Interviewer: What surface does this nanobody cover?

Designer: A stretch of beta strands and adjoining loops on a thioesterase domain-containing protein. Every structure and binding outcome here is a computed prediction, not a measurement.

Interviewer: The target sequence is: MHILPIKVYYEDTDAQGVVYYANYLKFFERARTEYLREIGYEQKDLMEQGAIFVVREVAIEFKKPAYLDQQIEVHTRIIKAGKVSFDFTQEVFTDEGNLLCGGIVKCGCLSLKNFKPKALPSKLYQGMKSLL

The starting nanobody is: EVQLVESGGGVVQPGRSLRLSCAASGFTISDHYMHWVRQAPGKGLEWIGYIVSKFDIDYNPSLKSLVTISRDDSTNTLYLQMNSLRAEDTAIYYCAKIKRLRGSDPIDLDNFYWGKGTLVTVSS

The two are predicted to dock like this:
Amino acid sequence: MHILPIKVYYEDTDAQGVVYYANYLKFFERARTEYLREIGYEQKDLMEQGAIFVVREVAIEFKKPAYLDQQIEVHTRIIKAGKVSFDFTQEVFTDEGNLLCGGIVKCGCLSLKNFKPKALPSKLYQGMKSLL
Amino acid sequence: EVQLVESGGGVVQPGRSLRLSCAASGFTISDHYMHWVRQAPGKGLEWIGYIVSKFDIDYNPSLKSLVTISRDDSTNTLYLQMNSLRAEDTAIYYCAKIKRLRGSDPIDLDNFYWGKGTLVTVSS
């Protein structure tokens, strides 16, 4: 499991002073990027190998808002690791431990050349499997 | 104040099923990670699994086929369903709630509220 601390900035909020719902997807993406980096893999290395990660499906439930200047945490856990697909659960909590939103993000690995499924690099695949 | 009260333990024959309950008060269980943990005689604590949402339920791989964690948000109650019970499942079963989220250091038993536990004895 990976945890990304985030401070809510003005740019993240709507006219009512709460995080605009679509921006949680941006927080989730940053958290997945940092989790892959922790496993020893960077996005630029994937692109150099002719591959790209894509999001295939997202399902999110919103419970409570996050506010300007709030300290929040994004929790990311790998729940499925196949050779060409991998899925995460991701949640946002307050620093007091209250769940604000959560869901599933289903991802795939594609070739940059033809956008067809491509196997994950072996190192990354084994890293993900060890974290199941 | 946070309180957790487990119930539903007792003596049960091998191969049978049992459902444990954890009544929670002082907080809303659907807002938090809720864990089940057990301790067999002479053994350390063994993590069973957690629930935080319908999207995120996880289990100890060695127990995954035998247990199901669920909750009833309307009664603020956590459940553990155990099937095909074996003698090695004899233990005190605890529900637990984390006190504070911690960034990179999750392994601190003092950072949990614990119930008093309920004893399950699997015996012929």

Numbering runs sequentially along each chain, not by an antibody scheme. Does a variant with F55Q and D58E outperform this first working design?

Designer: No, it is predicted to bind far worse, with no reliable placement on the target. In CDR2, F55 lies against target A59, G102, G103 and I104, while D58 forms a salt bridge with target R77. Glutamate keeps that charge, so losing the aromatic ring is the likelier cause.

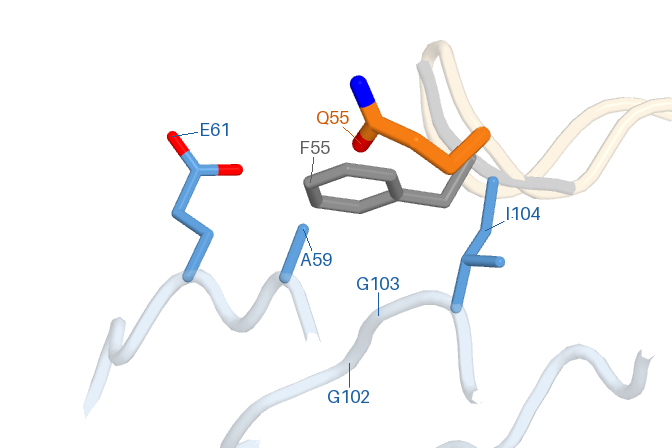
F55Q overlaid on the earlier pose, with the old side chain gray, the new one orange, and target residues including A59, G103 and I104 blue. In every panel, a dashed line is a polar contact in that particular model; the text counts only contacts that most of the models share.

Interviewer: Are D31W, H32Q and D56N favourable together?

Designer: No, the prediction is strongly unfavourable and leaves the binding position uncertain. Originally, D31 pairs with target K63 and K64, H32 hydrogen-bonds to target G97 and N98, and D56 pairs with target R77. Removing two acids that face positive charges plausibly hurts.

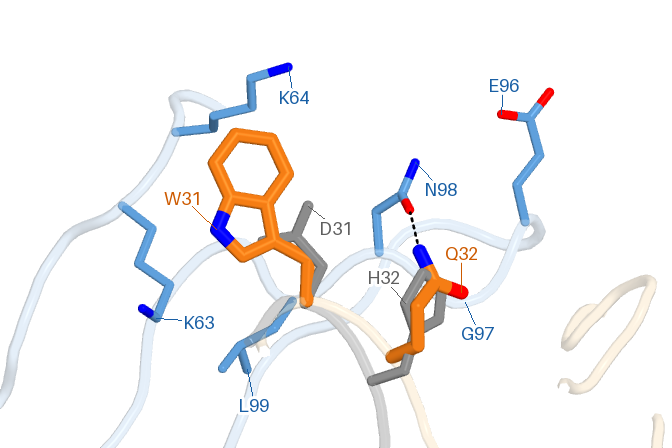
D31W and H32Q beside target K63, K64, G97 and N98.

Interviewer: Briefly, what do F55W and R100Y do to binding?

Designer: They improve it in the prediction, and both enter the working design. W55 keeps the phenylalanine's contacts and adds target I60 and E61, suggesting that a larger ring covers these strands better. In CDR3, Y100 grazes target D95 and E96, where arginine had no lasting contact, and the binder's backbone at 102 and 103 gains hydrogen bonds to target E73. Either substitution could be responsible.

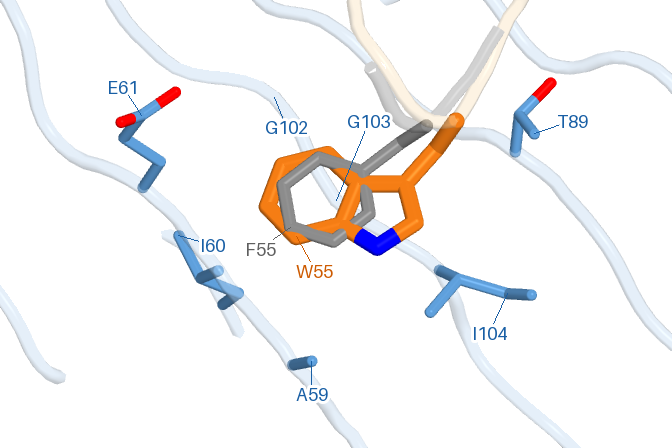
F55W against target A59, I60, E61 and I104.

Interviewer: Does the variant with V52N and R102Y hold on more tightly?

Designer: Seemingly not; its modelled grip loosens greatly, and no dependable arrangement emerges. V52 normally rests on target F93, a ring probably ill suited to polar asparagine. The other substitution may disturb R102's contacts with target E73 and D95.

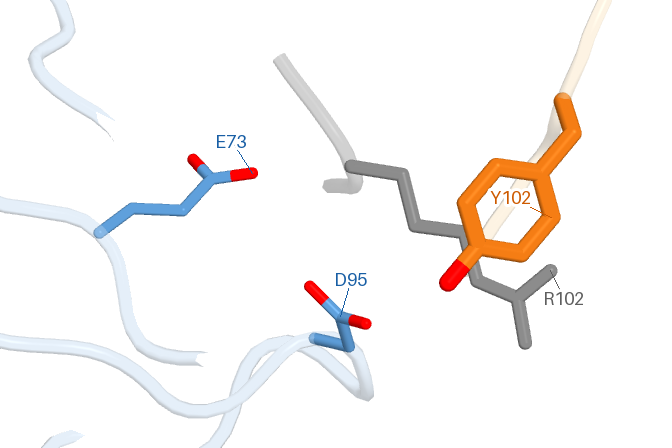
R102Y overlaid on the earlier pose near target E73 and D95.

Interviewer: What is the effect of Y33I with R102Y?

Designer: Negative, heavily so, with no trustworthy predicted complex. In CDR1, Y33 hydrogen-bonds to target H75 and presses against both H75 and F93. Isoleucine has neither its ring nor its hydroxyl, though R102Y may share the blame.

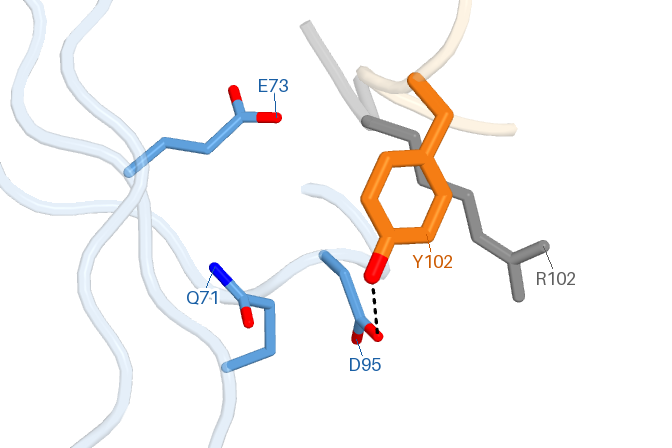
R102Y beside target Q71, E73 and D95.

Interviewer: Is the target bound less tightly after D58R and Y100N?

Designer: Yes, predicted binding is weaker. R58 reaches the backbone of target L132, but replaces the salt bridge to target R77 with a probably repulsive pairing. N100 loses the tyrosine's light contacts, and CDR3's two backbone bonds to target E73 disappear.

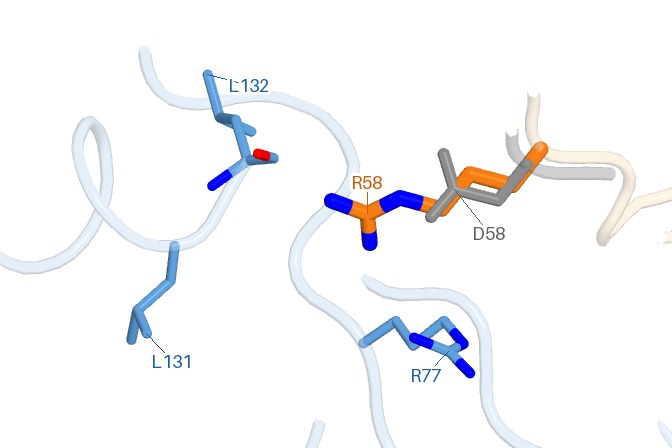
D58R near target R77, L131 and L132.

Interviewer: Does Y33V with I57Q outperform the working design?

Designer: No, it is predicted to fall far short. V33 still meets target F93 but loses target H75, as does the binder's L101. Q57 gives up only a faint touch on target R77, so the missing tyrosine seems the greater cost.

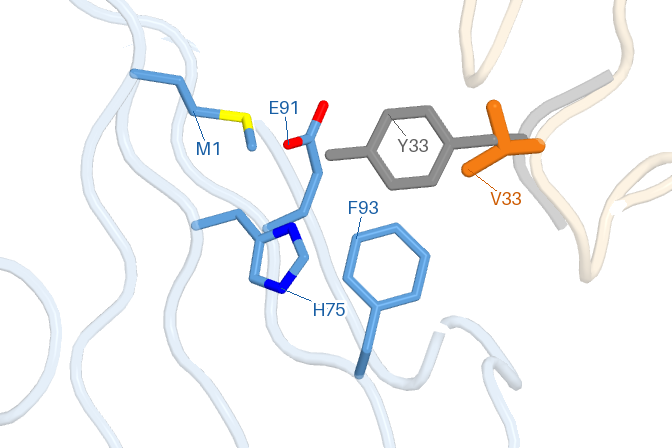
Y33V beside target H75, E91 and F93.

Interviewer: Is the combination of H32L, S53T and D58N favourable?

Designer: Yes, it is computed to be, and all three carry forward. Where serine only brushed target E91, T53 settles against target L99, perhaps through its extra methyl group. CDR3 also gains packing on target E73 and H75. Meanwhile, L32 loses the histidine's hydrogen bonds, and N58 touches target R77 without a salt bridge. Better packing may outweigh those losses, but no single substitution can take the credit.

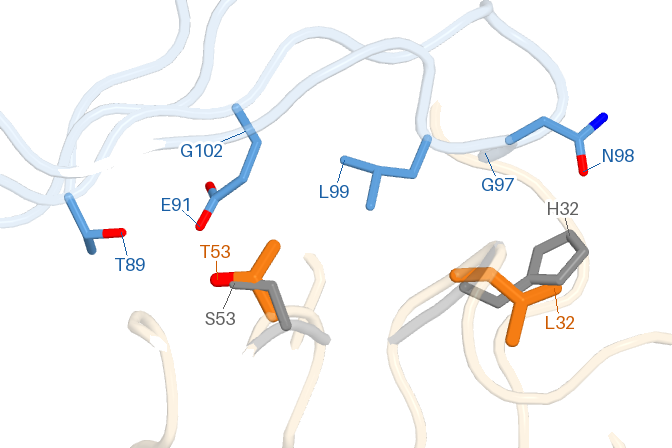
H32L and S53T near target E91, G97, N98 and L99.

Interviewer: Briefly, how do Y33F and R102K affect binding?

Designer: They severely impair predicted binding, leaving no convincing fit. Phenylalanine lacks the hydroxyl that bonds to target H75. Lysine keeps the charge but may not reproduce R102's present contacts with target D95 and E96. Even conservative substitutions can be costly.

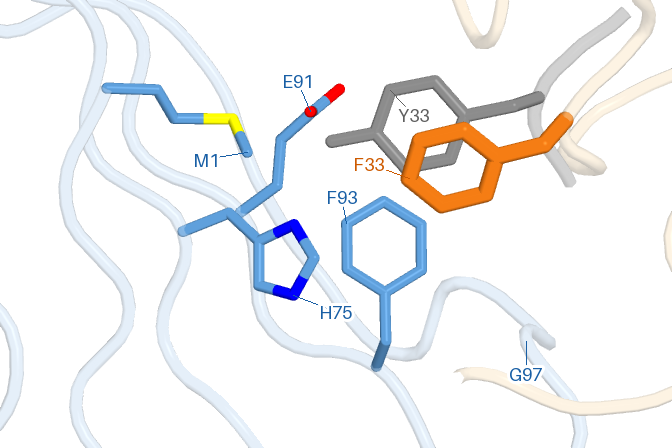
Y33F near target H75, F93 and G97.

Interviewer: Does the variant with I98V and S104R grip more tightly?

Designer: Seemingly yes, by the prediction, and both join the working design. In CDR3, V98 loses a marginal contact with target G97, while R104 skims target I3 just as serine did. The contacts don't explain the gain.

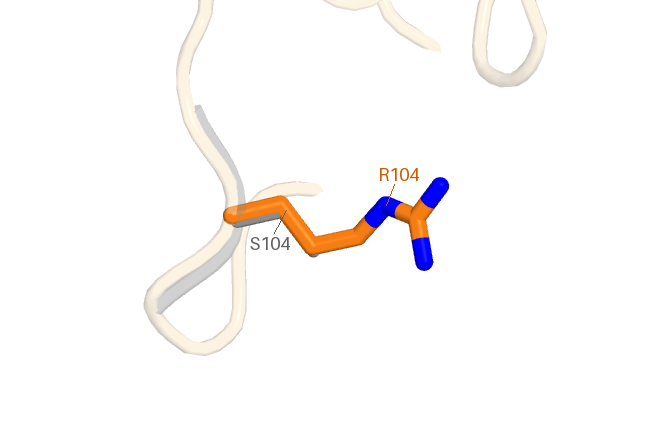
S104R, with no target residue close enough to be drawn.

Interviewer: What is the effect of D31E with L101E?

Designer: Negative for modelled binding. E31 keeps the salt bridge to target K64 but loses target K63, as does the binder's S30. E101 gives up the leucine's packing on target H75, F93 and G97 and its backbone bond to target D95. An acid probably sits poorly on this aromatic patch bordered by negative charges.

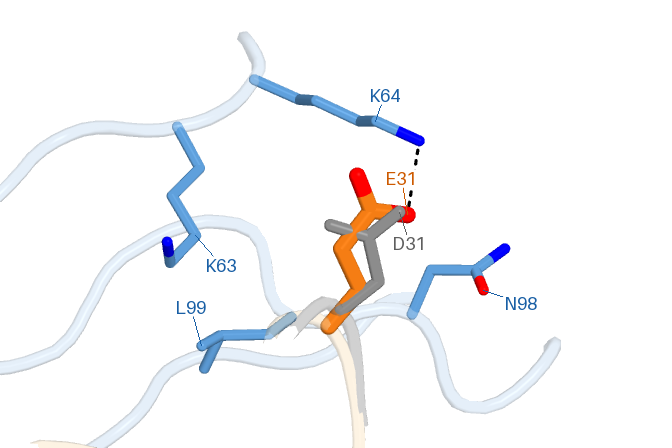
D31E beside target K63, K64 and L99.

Interviewer: Is the target held less tightly after Y33S, T53R and L101Y?

Designer: Yes, far less in the prediction, which finds no secure placement. Y33 and L101 share target H75 and F93, and T53 sits on target L99. Shrinking the first while enlarging the other two could create both a gap and crowding.

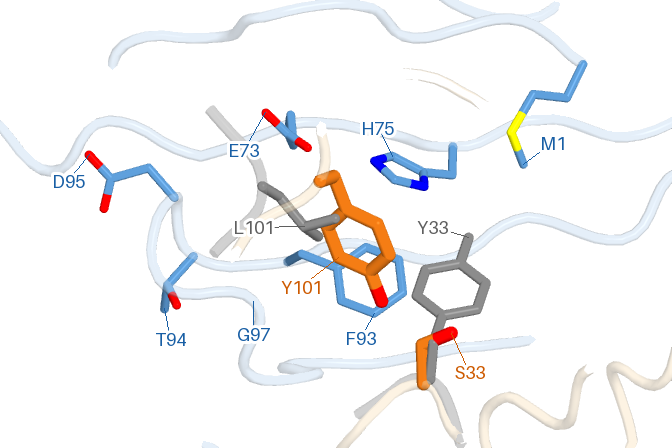
L101Y and Y33S overlaid on the earlier pose near target H75, F93 and D95.

Interviewer: Does K99R with R102I outperform the working design?

Designer: No, it is expected to bind worse. R99 loses a slight touch on target E96, while I102 preserves the arginine's backbone bond and packing with target D95. However, L101 loses its own bond to that aspartate, and P106 leaves target H75, suggesting that CDR3 shifts.

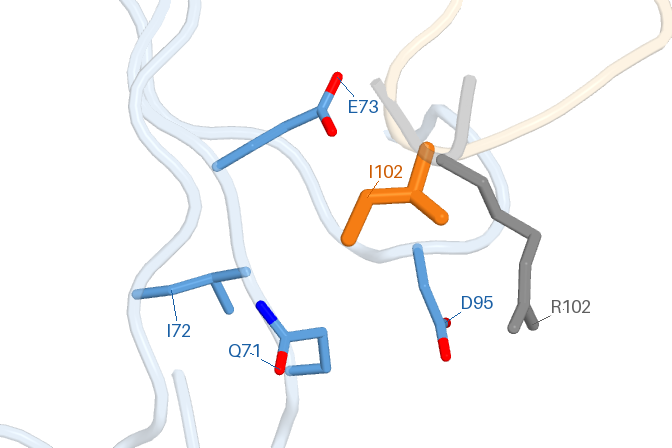
R102I near target Q71, E73 and D95.

Interviewer: Are L32H and R104L favourable?

Designer: They are neutral in the prediction, so the working design stays. Histidine restores hydrogen bonds to target G97 and N98, which leucine only grazed, and position 104 still just reaches target I3. Extra hydrogen bonds need not bring a net gain.

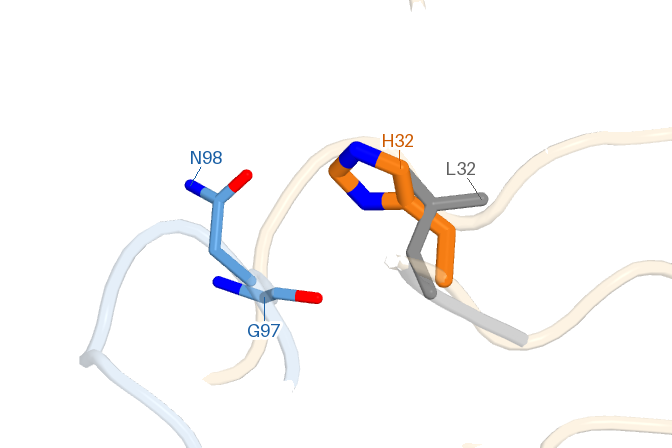
L32H beside target G97 and N98.

Interviewer: Briefly, what about T53E and D105F?

Designer: They greatly impair computed binding. E53 keeps the contact with target L99 and gains a salt bridge to target K63, but approaches the target's negative E61. The binder's S30 loses its bonds to that lysine, and W55 slips off target A59. F105 turns a light touch on target M1 into packing. Repulsion and rearrangement may outweigh the new contacts.

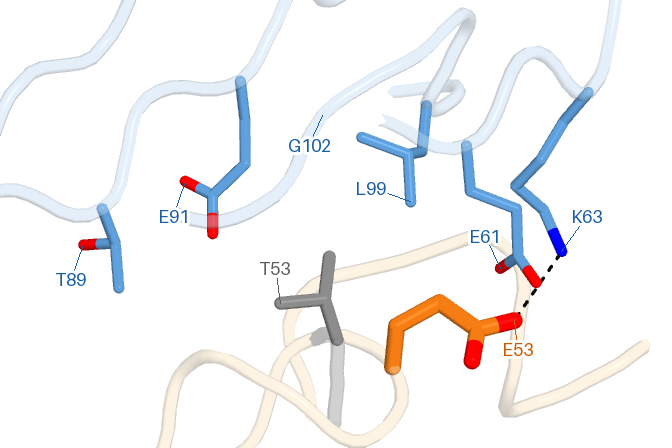
T53E among target E61, K63 and L99.

Interviewer: Does the variant with Y33T and Y100H hold on more tightly?

Designer: Seemingly not; its predicted hold is much looser. T33 loses target H75 and hardly reaches target F93, presumably being too short. H100 only brushes target D95 and E96, where tyrosine rested on the latter, and the binder's Y50 loses its hydrogen bond to target R77.

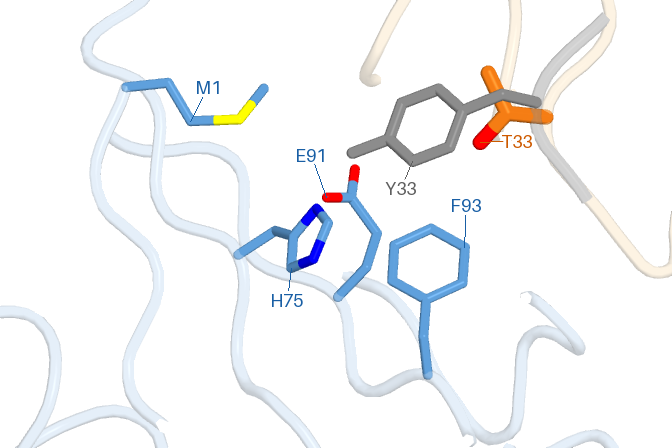
Y33T near target H75, E91 and F93.

Interviewer: What is the effect of K54R with L101N?

Designer: Neutral, as modelled, and neither is kept. R54 preserves the lysine's salt bridge with target E61. N101 loses target H75 but retains target F93, G97 and D95 and adds a hydrogen bond to target E73, which may compensate.

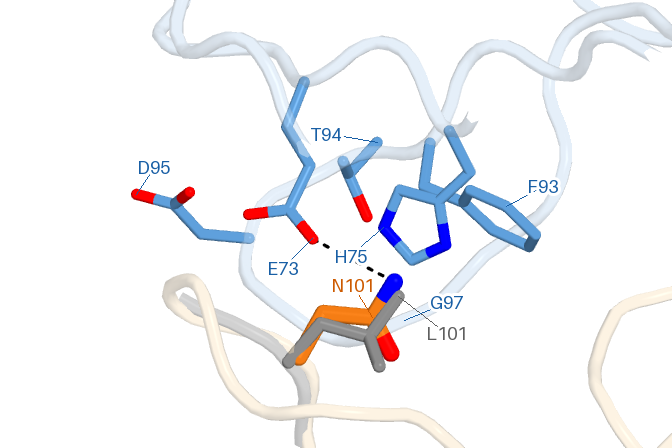
L101N beside target E73, H75, F93 and D95.

Interviewer: Which design ranks best overall?

Designer: The one carrying H32L, S53T, F55W, D58N, I98V, R100Y and S104R. It is predicted to bind far better than the start, with a confidently modelled interface.

Its sequence is: EVQLVESGGGVVQPGRSLRLSCAASGFTISDLYMHWVRQAPGKGLEWIGYIVTKWDINYNPSLKSLVTISRDDSTNTLYLQMNSLRAEDTAIYYCAKVKYLRGRDPIDLDNFYWGKGTLVTVSS

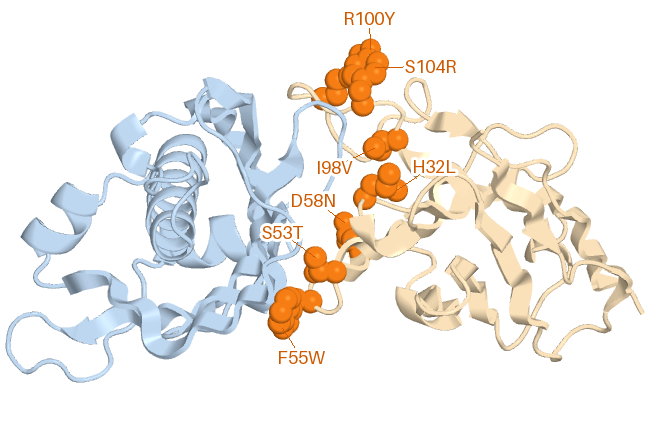
The final complex, with the target pale blue, the binder pale orange, and side chains that differ from the start as orange spheres.

Interviewer: What does this target want from a binder?

Designer: The predictions favor a large aromatic at binder position 55, over the target strands around A59 and G103, and tyrosine at 33, against target H75 and F93. Every variant replacing that tyrosine fares far worse, though each carries other substitutions too. Nearby, they favor compact valine at 52 and threonine at 53, against target F93 and L99, and an uncharged leucine or asparagine at 101.

Around that core, the best design has aspartate at 31 for target K63 and K64, aspartate at 56 for target R77, and a positive side chain at 54 for target E61. It also keeps Y100 and R102 along the target's D95 and E96 loop. Positions 32 and 104 appear more tolerant.

The predictions argue against arginine at 58 beside target R77, glutamate at 53 beside target E61, and an acid at 101. Because the substitutions come in groups, each of these preferences remains an inference.